Scientist: A glutamate on a target helix takes hydrogen bonds from a serine and a histidine in our antibody Fv's heavy chain. The target is a HicA family toxin from a type II toxin-antitoxin system.

Target: MRLTPVSRSDLIERLRVLGWQGPFPGRKHQHMAKGNIQLTIPNPHGGREIGVNLLQIILKEAGISRDEWLSRR

Starting Fv: VH: EVQLVQSGAEVKKPGASVKVSCKASGYTFTSYSIHWVRQAPGQGLEWIGGIIPNLEILVYRRKFQGRVTMTADTSTSTVYMELSSLRSEDTAVYYCARFDDNFGLDVWGQGTLVTVSS VL: DVQVTQSPSSLSASVGDRVTITCRSSQSLLDSDGKNLLSWYLHKPGKAPQLLIYEASNRASGVPDRFSGSGSGTDFTLTISSLQPEDFATYYCMQLQGAPRTFGQGTKVEIK

Here is the predicted structure of the unmutated complex.
Amino acid sequence: MRLTPVSRSDLIERLRVLGWQGPFPGRKHQHMAKGNIQLTIPNPHGGREIGVNLLQIILKEAGISRDEWLSRR
Amino acid sequence: EVQLVQSGAEVKKPGASVKVSCKASGYTFTSYSIHWVRQAPGQGLEWIGGIIPNLEILVYRRKFQGRVTMTADTSTSTVYMELSSLRSEDTAVYYCARFDDNFGLDVWGQGTLVTVSS
Amino acid sequence: DVQVTQSPSSLSASVGDRVTITCRSSQSLLDSDGKNLLSWYLHKPGKAPQLLIYEASNRASGVPDRFSGSGSGTDFTLTISSLQPEDFATYYCMQLQGAPRTFGQGTKVEIK
């Protein structure tokens, strides 16, 4: 199974399933946290989905594997 | 040739802020994140965080919450890291480095010494 | 956090010696593509760190053949087969499997 685009709300929900807390307020963007890490949450214009390329980058930066992301909840 | 060139050394008093720049060249700036690592005197390397240069995504170590911010200017291919409320233990050499999915931190800046003293 | 621990903390060696440094991770660094997300760096005072080994065993461009990396999962080794004068430095492993990114505490290789 390959990565697919997700809505901002689906991103947040799935991050919560993976143990992330938030979202919390920030200056320009909200943030989520897990353990000793903070991650900004993108806010795509016009309510657009977060595309696969941006999602891959988010997951890599957050240290979330593709298998973890694709696991059933 | 891929290069990261950092701004010069800074001397600051406790409570001040410092902003270190990191200018990238030789590659497509928006295709890689830039990470920051520091080394205090007599200590090892400590990862601070990283920024995706389109300025929407930061990942950073929680101990720096409220004190660190990172920004990027794509028109100049430059990343900035600002550390506020400086303490003596923030005295360190600060490095920027390019993050590559395959290599890790493959290209490093020359380092910027930040000294915090009264 | 994924912890990585190096051994030894320091060592003294002569030119021509074989040097072995180990790095242990608190969690497996093997990713879903079968790659070990572990890098080795060389760091000399006053210089930027230099990438030596990526994905546990691959030499970065321009790195001499005397440097090799091995291991998988949680146990990794950097070997210098015949130490040269320019190899006296501090060596760090770094894990890339998780966030935050974490370095080993370093291994200082000194001339005897």

Colleague: That is Glu61, numbering sequentially along each chain instead of by an antibody scheme. Every structure and binding outcome here is computed, not measured.

Scientist: Heavy-chain Phe99, in CDR-H3, rests against target Lys60. What does Phe99Met do?

Colleague: Predicted affinity is about the same, so the parent sequence stays. Methionine only grazes target Glu61, suggesting the ring contributes little.

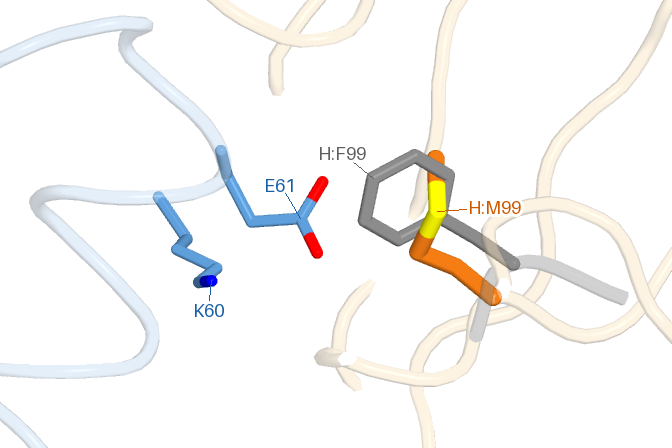
Heavy-chain Phe99Met near target Lys60 and Glu61, with the old side chain gray, the new one orange and target residues blue. Each close-up shows one of several predicted models, with close polar atoms joined by dashes; some don't hold up in repeat predictions, and the text doesn't count them.

Scientist: And heavy-chain Ser33Thr, at the CDR-H1 serine bonded to target Glu61?

Colleague: Predicted affinity increases, and this becomes the parent sequence. Threonine keeps the hydrogen bond and also packs against Glu61, probably through its added methyl group. Heavy-chain Ile52 gains contact with target Ile58.

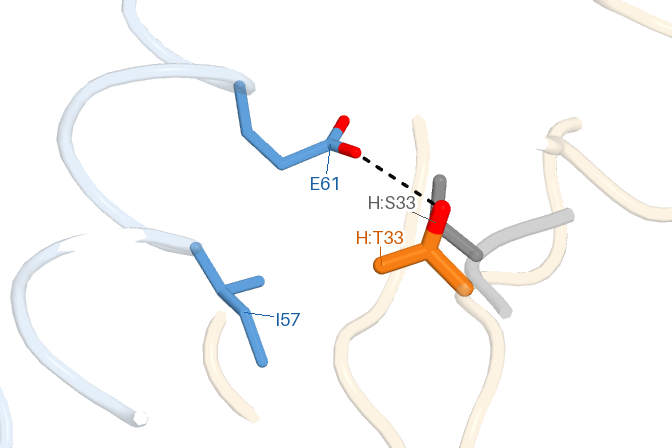
Heavy-chain Ser33Thr with target Ile57 and Glu61.

Scientist: Light-chain Arg101, in CDR-L3, hydrogen-bonds to the backbone of target Lys60. How does Arg101Asn fare?

Colleague: Predicted affinity decreases sharply, and the complex cannot be placed reliably. Asparagine may lack the reach or charge this spot needs.

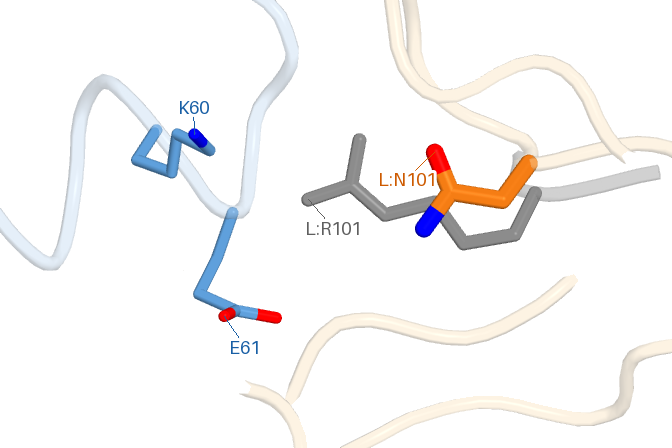
Light-chain Arg101Asn with target Lys60 and Glu61.

Scientist: Heavy-chain Val59, in CDR-H2, sits against target Ile37 and Glu61. What about Val59Tyr?

Colleague: There is a large decrease in predicted affinity. No trustworthy pose emerges, so crowding by the ring is only a guess.

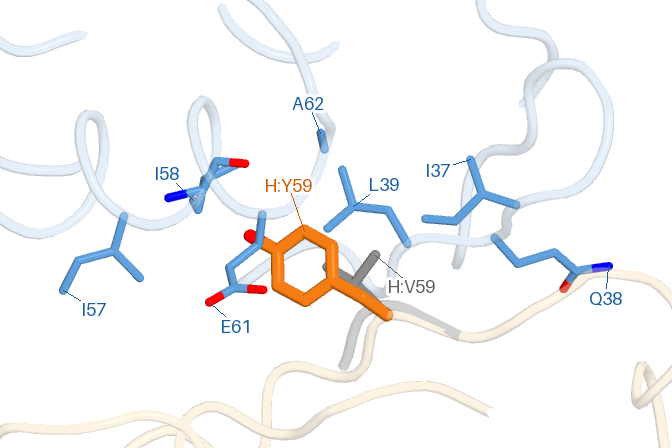
Heavy-chain Val59Tyr with target residues including Ile37 and Glu61.

Scientist: One variant pairs heavy-chain Leu58Val and Phe99Tyr. Leu58 bonds through its backbone to target Thr40, while Phe99 now just brushes target Glu61. The result?

Colleague: Predicted affinity holds about level, and neither mutation is kept. Valine preserves the Thr40 bonds, as expected for backbone contacts, and tyrosine only skims target Lys60 and Glu61.

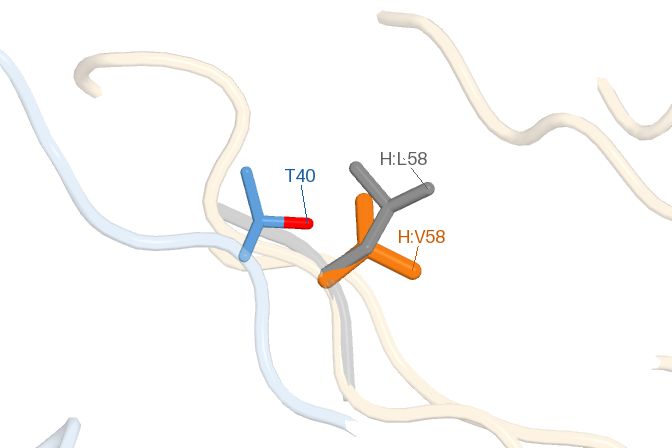
Heavy-chain Leu58Val with target Thr40.

Scientist: What of heavy-chain Val59Ala with light-chain Ala99Gly? The valine touches target Ile37 and Glu61, and the alanine touches target Ile37 and Ala62.

Colleague: Predicted affinity decreases greatly, with no dependable pose. Both mutations remove nonpolar surface near Ile37, a plausible cause, but their effects cannot be separated.

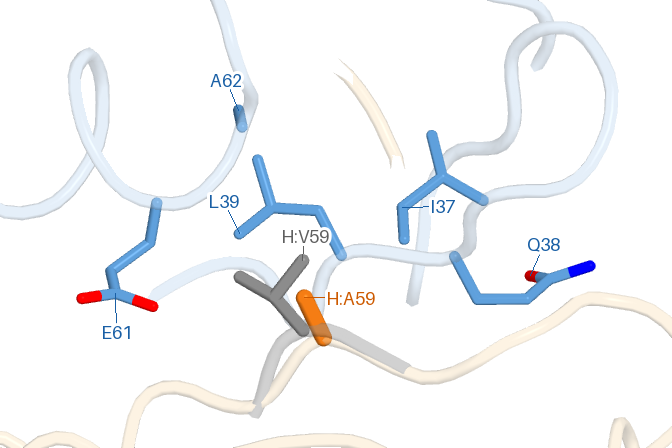
Heavy-chain Val59Ala, laid onto the earlier design's pose, near target Ile37, Glu61 and Ala62.

Scientist: How about light-chain Arg101Gln, again replacing the arginine bonded to target Lys60's backbone?

Colleague: Predicted affinity decreases steeply, and the binding mode is uncertain. Glutamine is longer than asparagine, yet neither amide substitutes, which points to arginine's charge or full length.

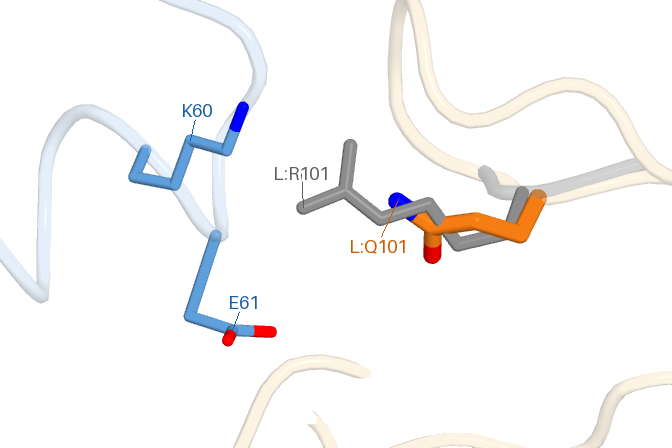
Light-chain Arg101Gln with target Lys60 and Glu61.

Scientist: Heavy-chain Ile57, in CDR-H2, lies against target Pro42, Leu54 and Ile58. What does Ile57Trp do?

Colleague: It decreases predicted affinity. Tryptophan reaches target Leu39, Thr40 and Glu61 and bonds to the Thr40 backbone, but leaves Leu54. Although light-chain Arg101 gains a salt bridge to Glu61, heavy-chain Thr33 and Ile52 lose packing. The bulky ring seems to unsettle its neighbors.

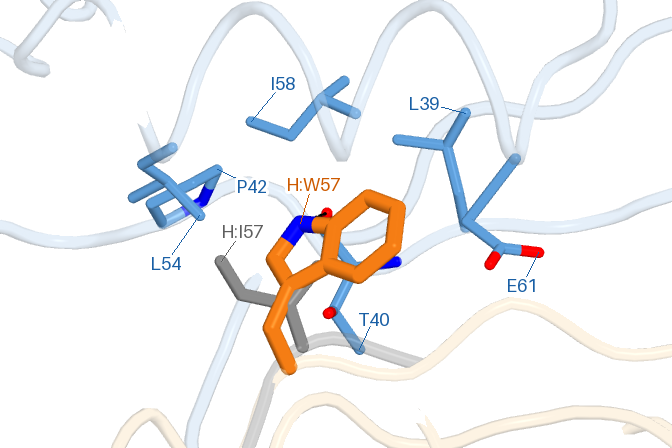
Heavy-chain Ile57Trp with target Leu39, Thr40, Pro42, Leu54, Ile58 and Glu61.

Scientist: And heavy-chain Ile52Thr with light-chain Ala99Gly? The isoleucine contacts target Ile57, Ile58 and Glu61, and the alanine still meets target Ile37 and Ala62.

Colleague: Predicted affinity decreases markedly, leaving no reliable structure to inspect. A smaller, polar residue may suit those isoleucines poorly, but the glycine could also be responsible.

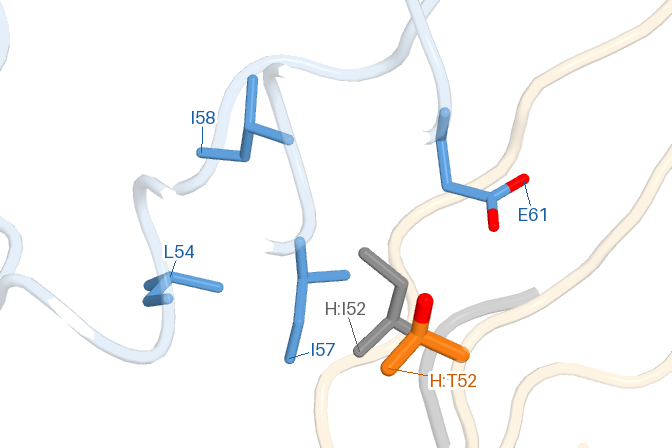
Heavy-chain Ile52Thr with target Leu54, Ile57, Ile58 and Glu61.

Scientist: Heavy-chain Leu55, in CDR-H2, touches target Leu54. What happens with Leu55Tyr?

Colleague: Predicted affinity increases greatly, and Tyr55 joins Thr33 in the parent sequence. Tyrosine touches the same leucine. Its broad ring may cover it better, though the contacts alone do not explain the gain.

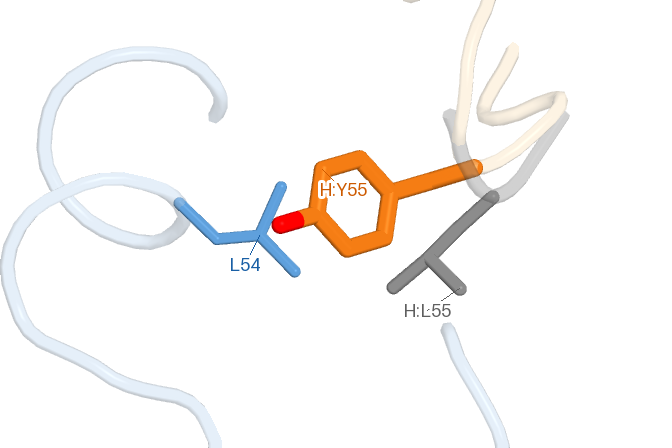
Heavy-chain Leu55Tyr with target Leu54.

Scientist: And heavy-chain Tyr55Arg, replacing that ring against target Leu54?

Colleague: A large decrease in predicted affinity follows. Arginine still contacts Leu54, but a flexible, charged side chain is presumably a poorer partner for a nonpolar one.

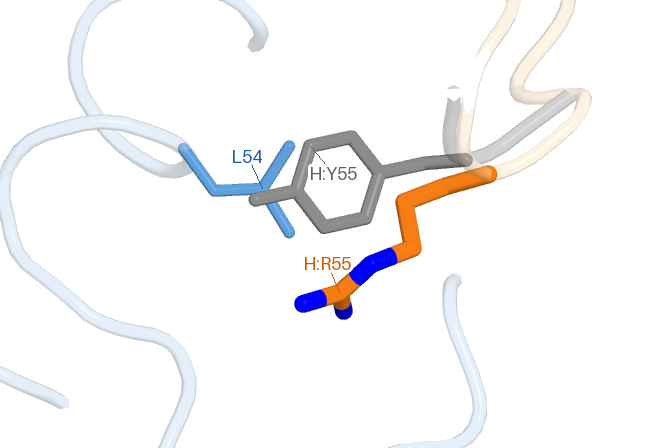
Heavy-chain Tyr55Arg with target Leu54.

Scientist: In this parent sequence, heavy-chain Val59 still meets target Ile37 and Glu61. How does Val59Tyr behave here?

Colleague: Predicted affinity again decreases sharply. This time tyrosine is modelled against target Leu39, Ile58, Glu61 and Ala62, bonding to the Ile58 backbone. Some contacts form elsewhere, but heavy-chain Ile52 loses target Ile58 and Glu61, and heavy-chain Phe99 loses target Lys60. That fits a space too tight for the ring.

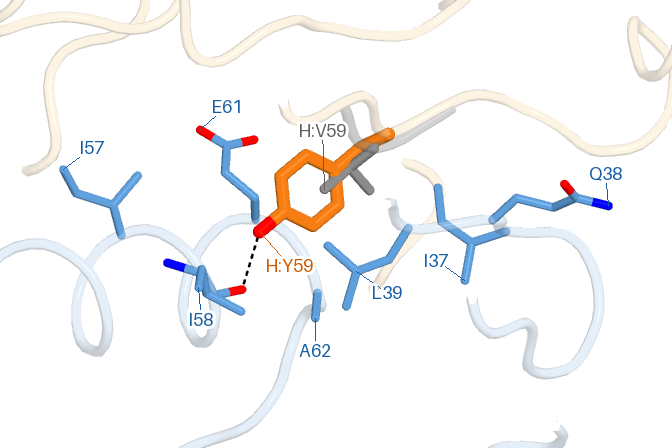
Heavy-chain Val59Tyr with target residues including Leu39, Ile58, Glu61 and Ala62.

Scientist: What about heavy-chain Phe99Arg with light-chain Ser32Asp? The phenylalanine leans on target Lys60, and the CDR-L1 serine hardly reaches target Asp67.

Colleague: Predicted affinity increases, and both enter the parent sequence. Arg99 forms a salt bridge with target Glu61. Asp32 bonds to the backbone of target Arg66 and Asp67, despite the latter's like charge. Heavy-chain Asp101 gains a salt bridge to target Lys60, and light-chain Arg101 gains contacts with Glu61, though some packing is lost elsewhere. Better polar pairing is a likely reason, but neither mutation can be credited alone.

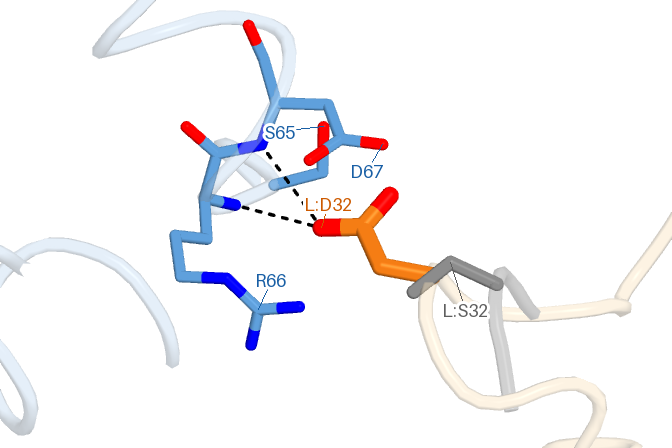
Light-chain Ser32Asp with target Ser65, Arg66 and Asp67.

Scientist: And heavy-chain Ile57Pro, at the isoleucine covering target Pro42, Leu54 and Ile58?

Colleague: Predicted affinity decreases greatly. Proline leaves that patch and merely grazes target Thr40, while heavy-chain Ile52 loses packing and heavy-chain Gln65 loses its bond to target Gln38. Proline may also distort the loop.

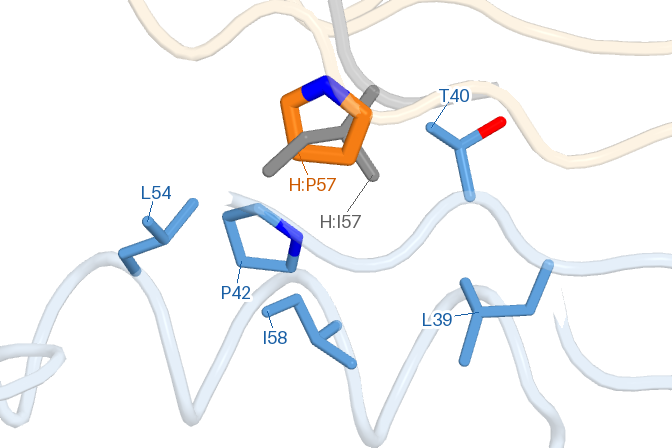
Heavy-chain Ile57Pro with target Leu39, Thr40, Pro42, Leu54 and Ile58.

Scientist: Light-chain Pro100, in CDR-L3, rests on target Ile37. What does Pro100Trp give?

Colleague: A steep decrease in predicted affinity. Tryptophan lies against target Gly35 and Asn36 instead. Light-chain Asp32 loses its bonds to the target backbone, and heavy-chain Val59 loses target Glu61, suggesting that the bulk shifts the interface.

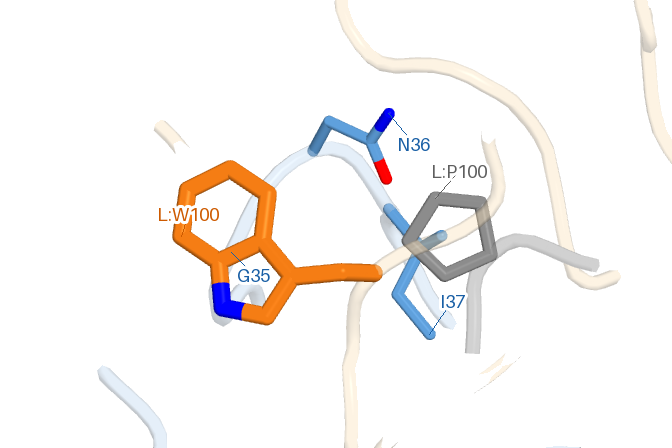
Light-chain Pro100Trp with target Gly35, Asn36 and Ile37.

Scientist: Light-chain Asp32 bonds to the backbone of target Arg66 and Asp67. What if Asp32Arg reverses its charge?

Colleague: Predicted affinity is essentially unchanged, so aspartate stays. Arginine forms a salt bridge with Asp67 but gives up the backbone bonds and sits near positive Arg66, which loses its salt bridge to light-chain Asp33. The changes apparently cancel.

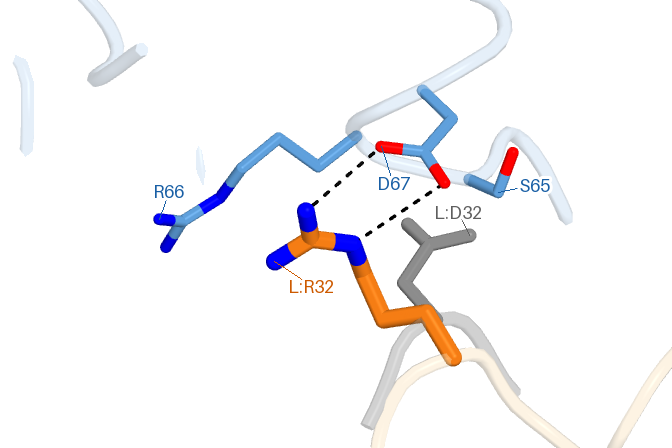
Light-chain Asp32Arg with target Ser65, Arg66 and Asp67.

Scientist: Which design comes out best overall?

Colleague: The one with heavy-chain Ser33Thr, Leu55Tyr and Phe99Arg plus light-chain Ser32Asp. Its predicted affinity is far above the start's, and its interface is modelled with confidence.

Final Fv: VH: EVQLVQSGAEVKKPGASVKVSCKASGYTFTSYTIHWVRQAPGQGLEWIGGIIPNYEILVYRRKFQGRVTMTADTSTSTVYMELSSLRSEDTAVYYCARRDDNFGLDVWGQGTLVTVSS VL: DVQVTQSPSSLSASVGDRVTITCRSSQSLLDDDGKNLLSWYLHKPGKAPQLLIYEASNRASGVPDRFSGSGSGTDFTLTISSLQPEDFATYYCMQLQGAPRTFGQGTKVEIK

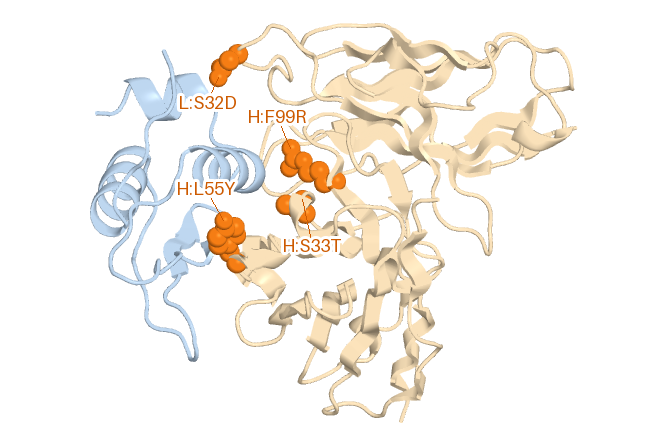
The final complex, with the target pale blue, the binder pale orange and side chains that differ from the start as orange spheres.

Scientist: So what does this target want from a binder?

Colleague: The predictions favor surrounding target Glu61 with hydrogen-bond donors and positive charge: heavy-chain Thr33, His35 and Arg99, and light-chain Arg101. The nonpolar patch around target Leu54 and Ile58 suits isoleucines at heavy-chain 52 and 57 and tyrosine at 55. Heavy-chain Leu58, Tyr60 and Arg62 pair backbone to backbone with target Thr40, Gln38 and Asn36. Acidic heavy-chain Glu56 and Asp101 and light-chain Asp33 meet target Lys28, Lys60 and Arg66, while light-chain 32 accepts either charge.

They also favor keeping compact nonpolar residues near target Ile37: heavy-chain Val59 and light-chain Ala99 and Pro100. They disfavor large rings at heavy-chain 57 or 59 or light-chain 100, even when these add contacts, along with proline at heavy-chain 57, arginine at heavy-chain 55 and amides at light-chain 101. Trimming heavy-chain 52 or 59 or light-chain 99 also looks risky, though that evidence comes only from paired mutations.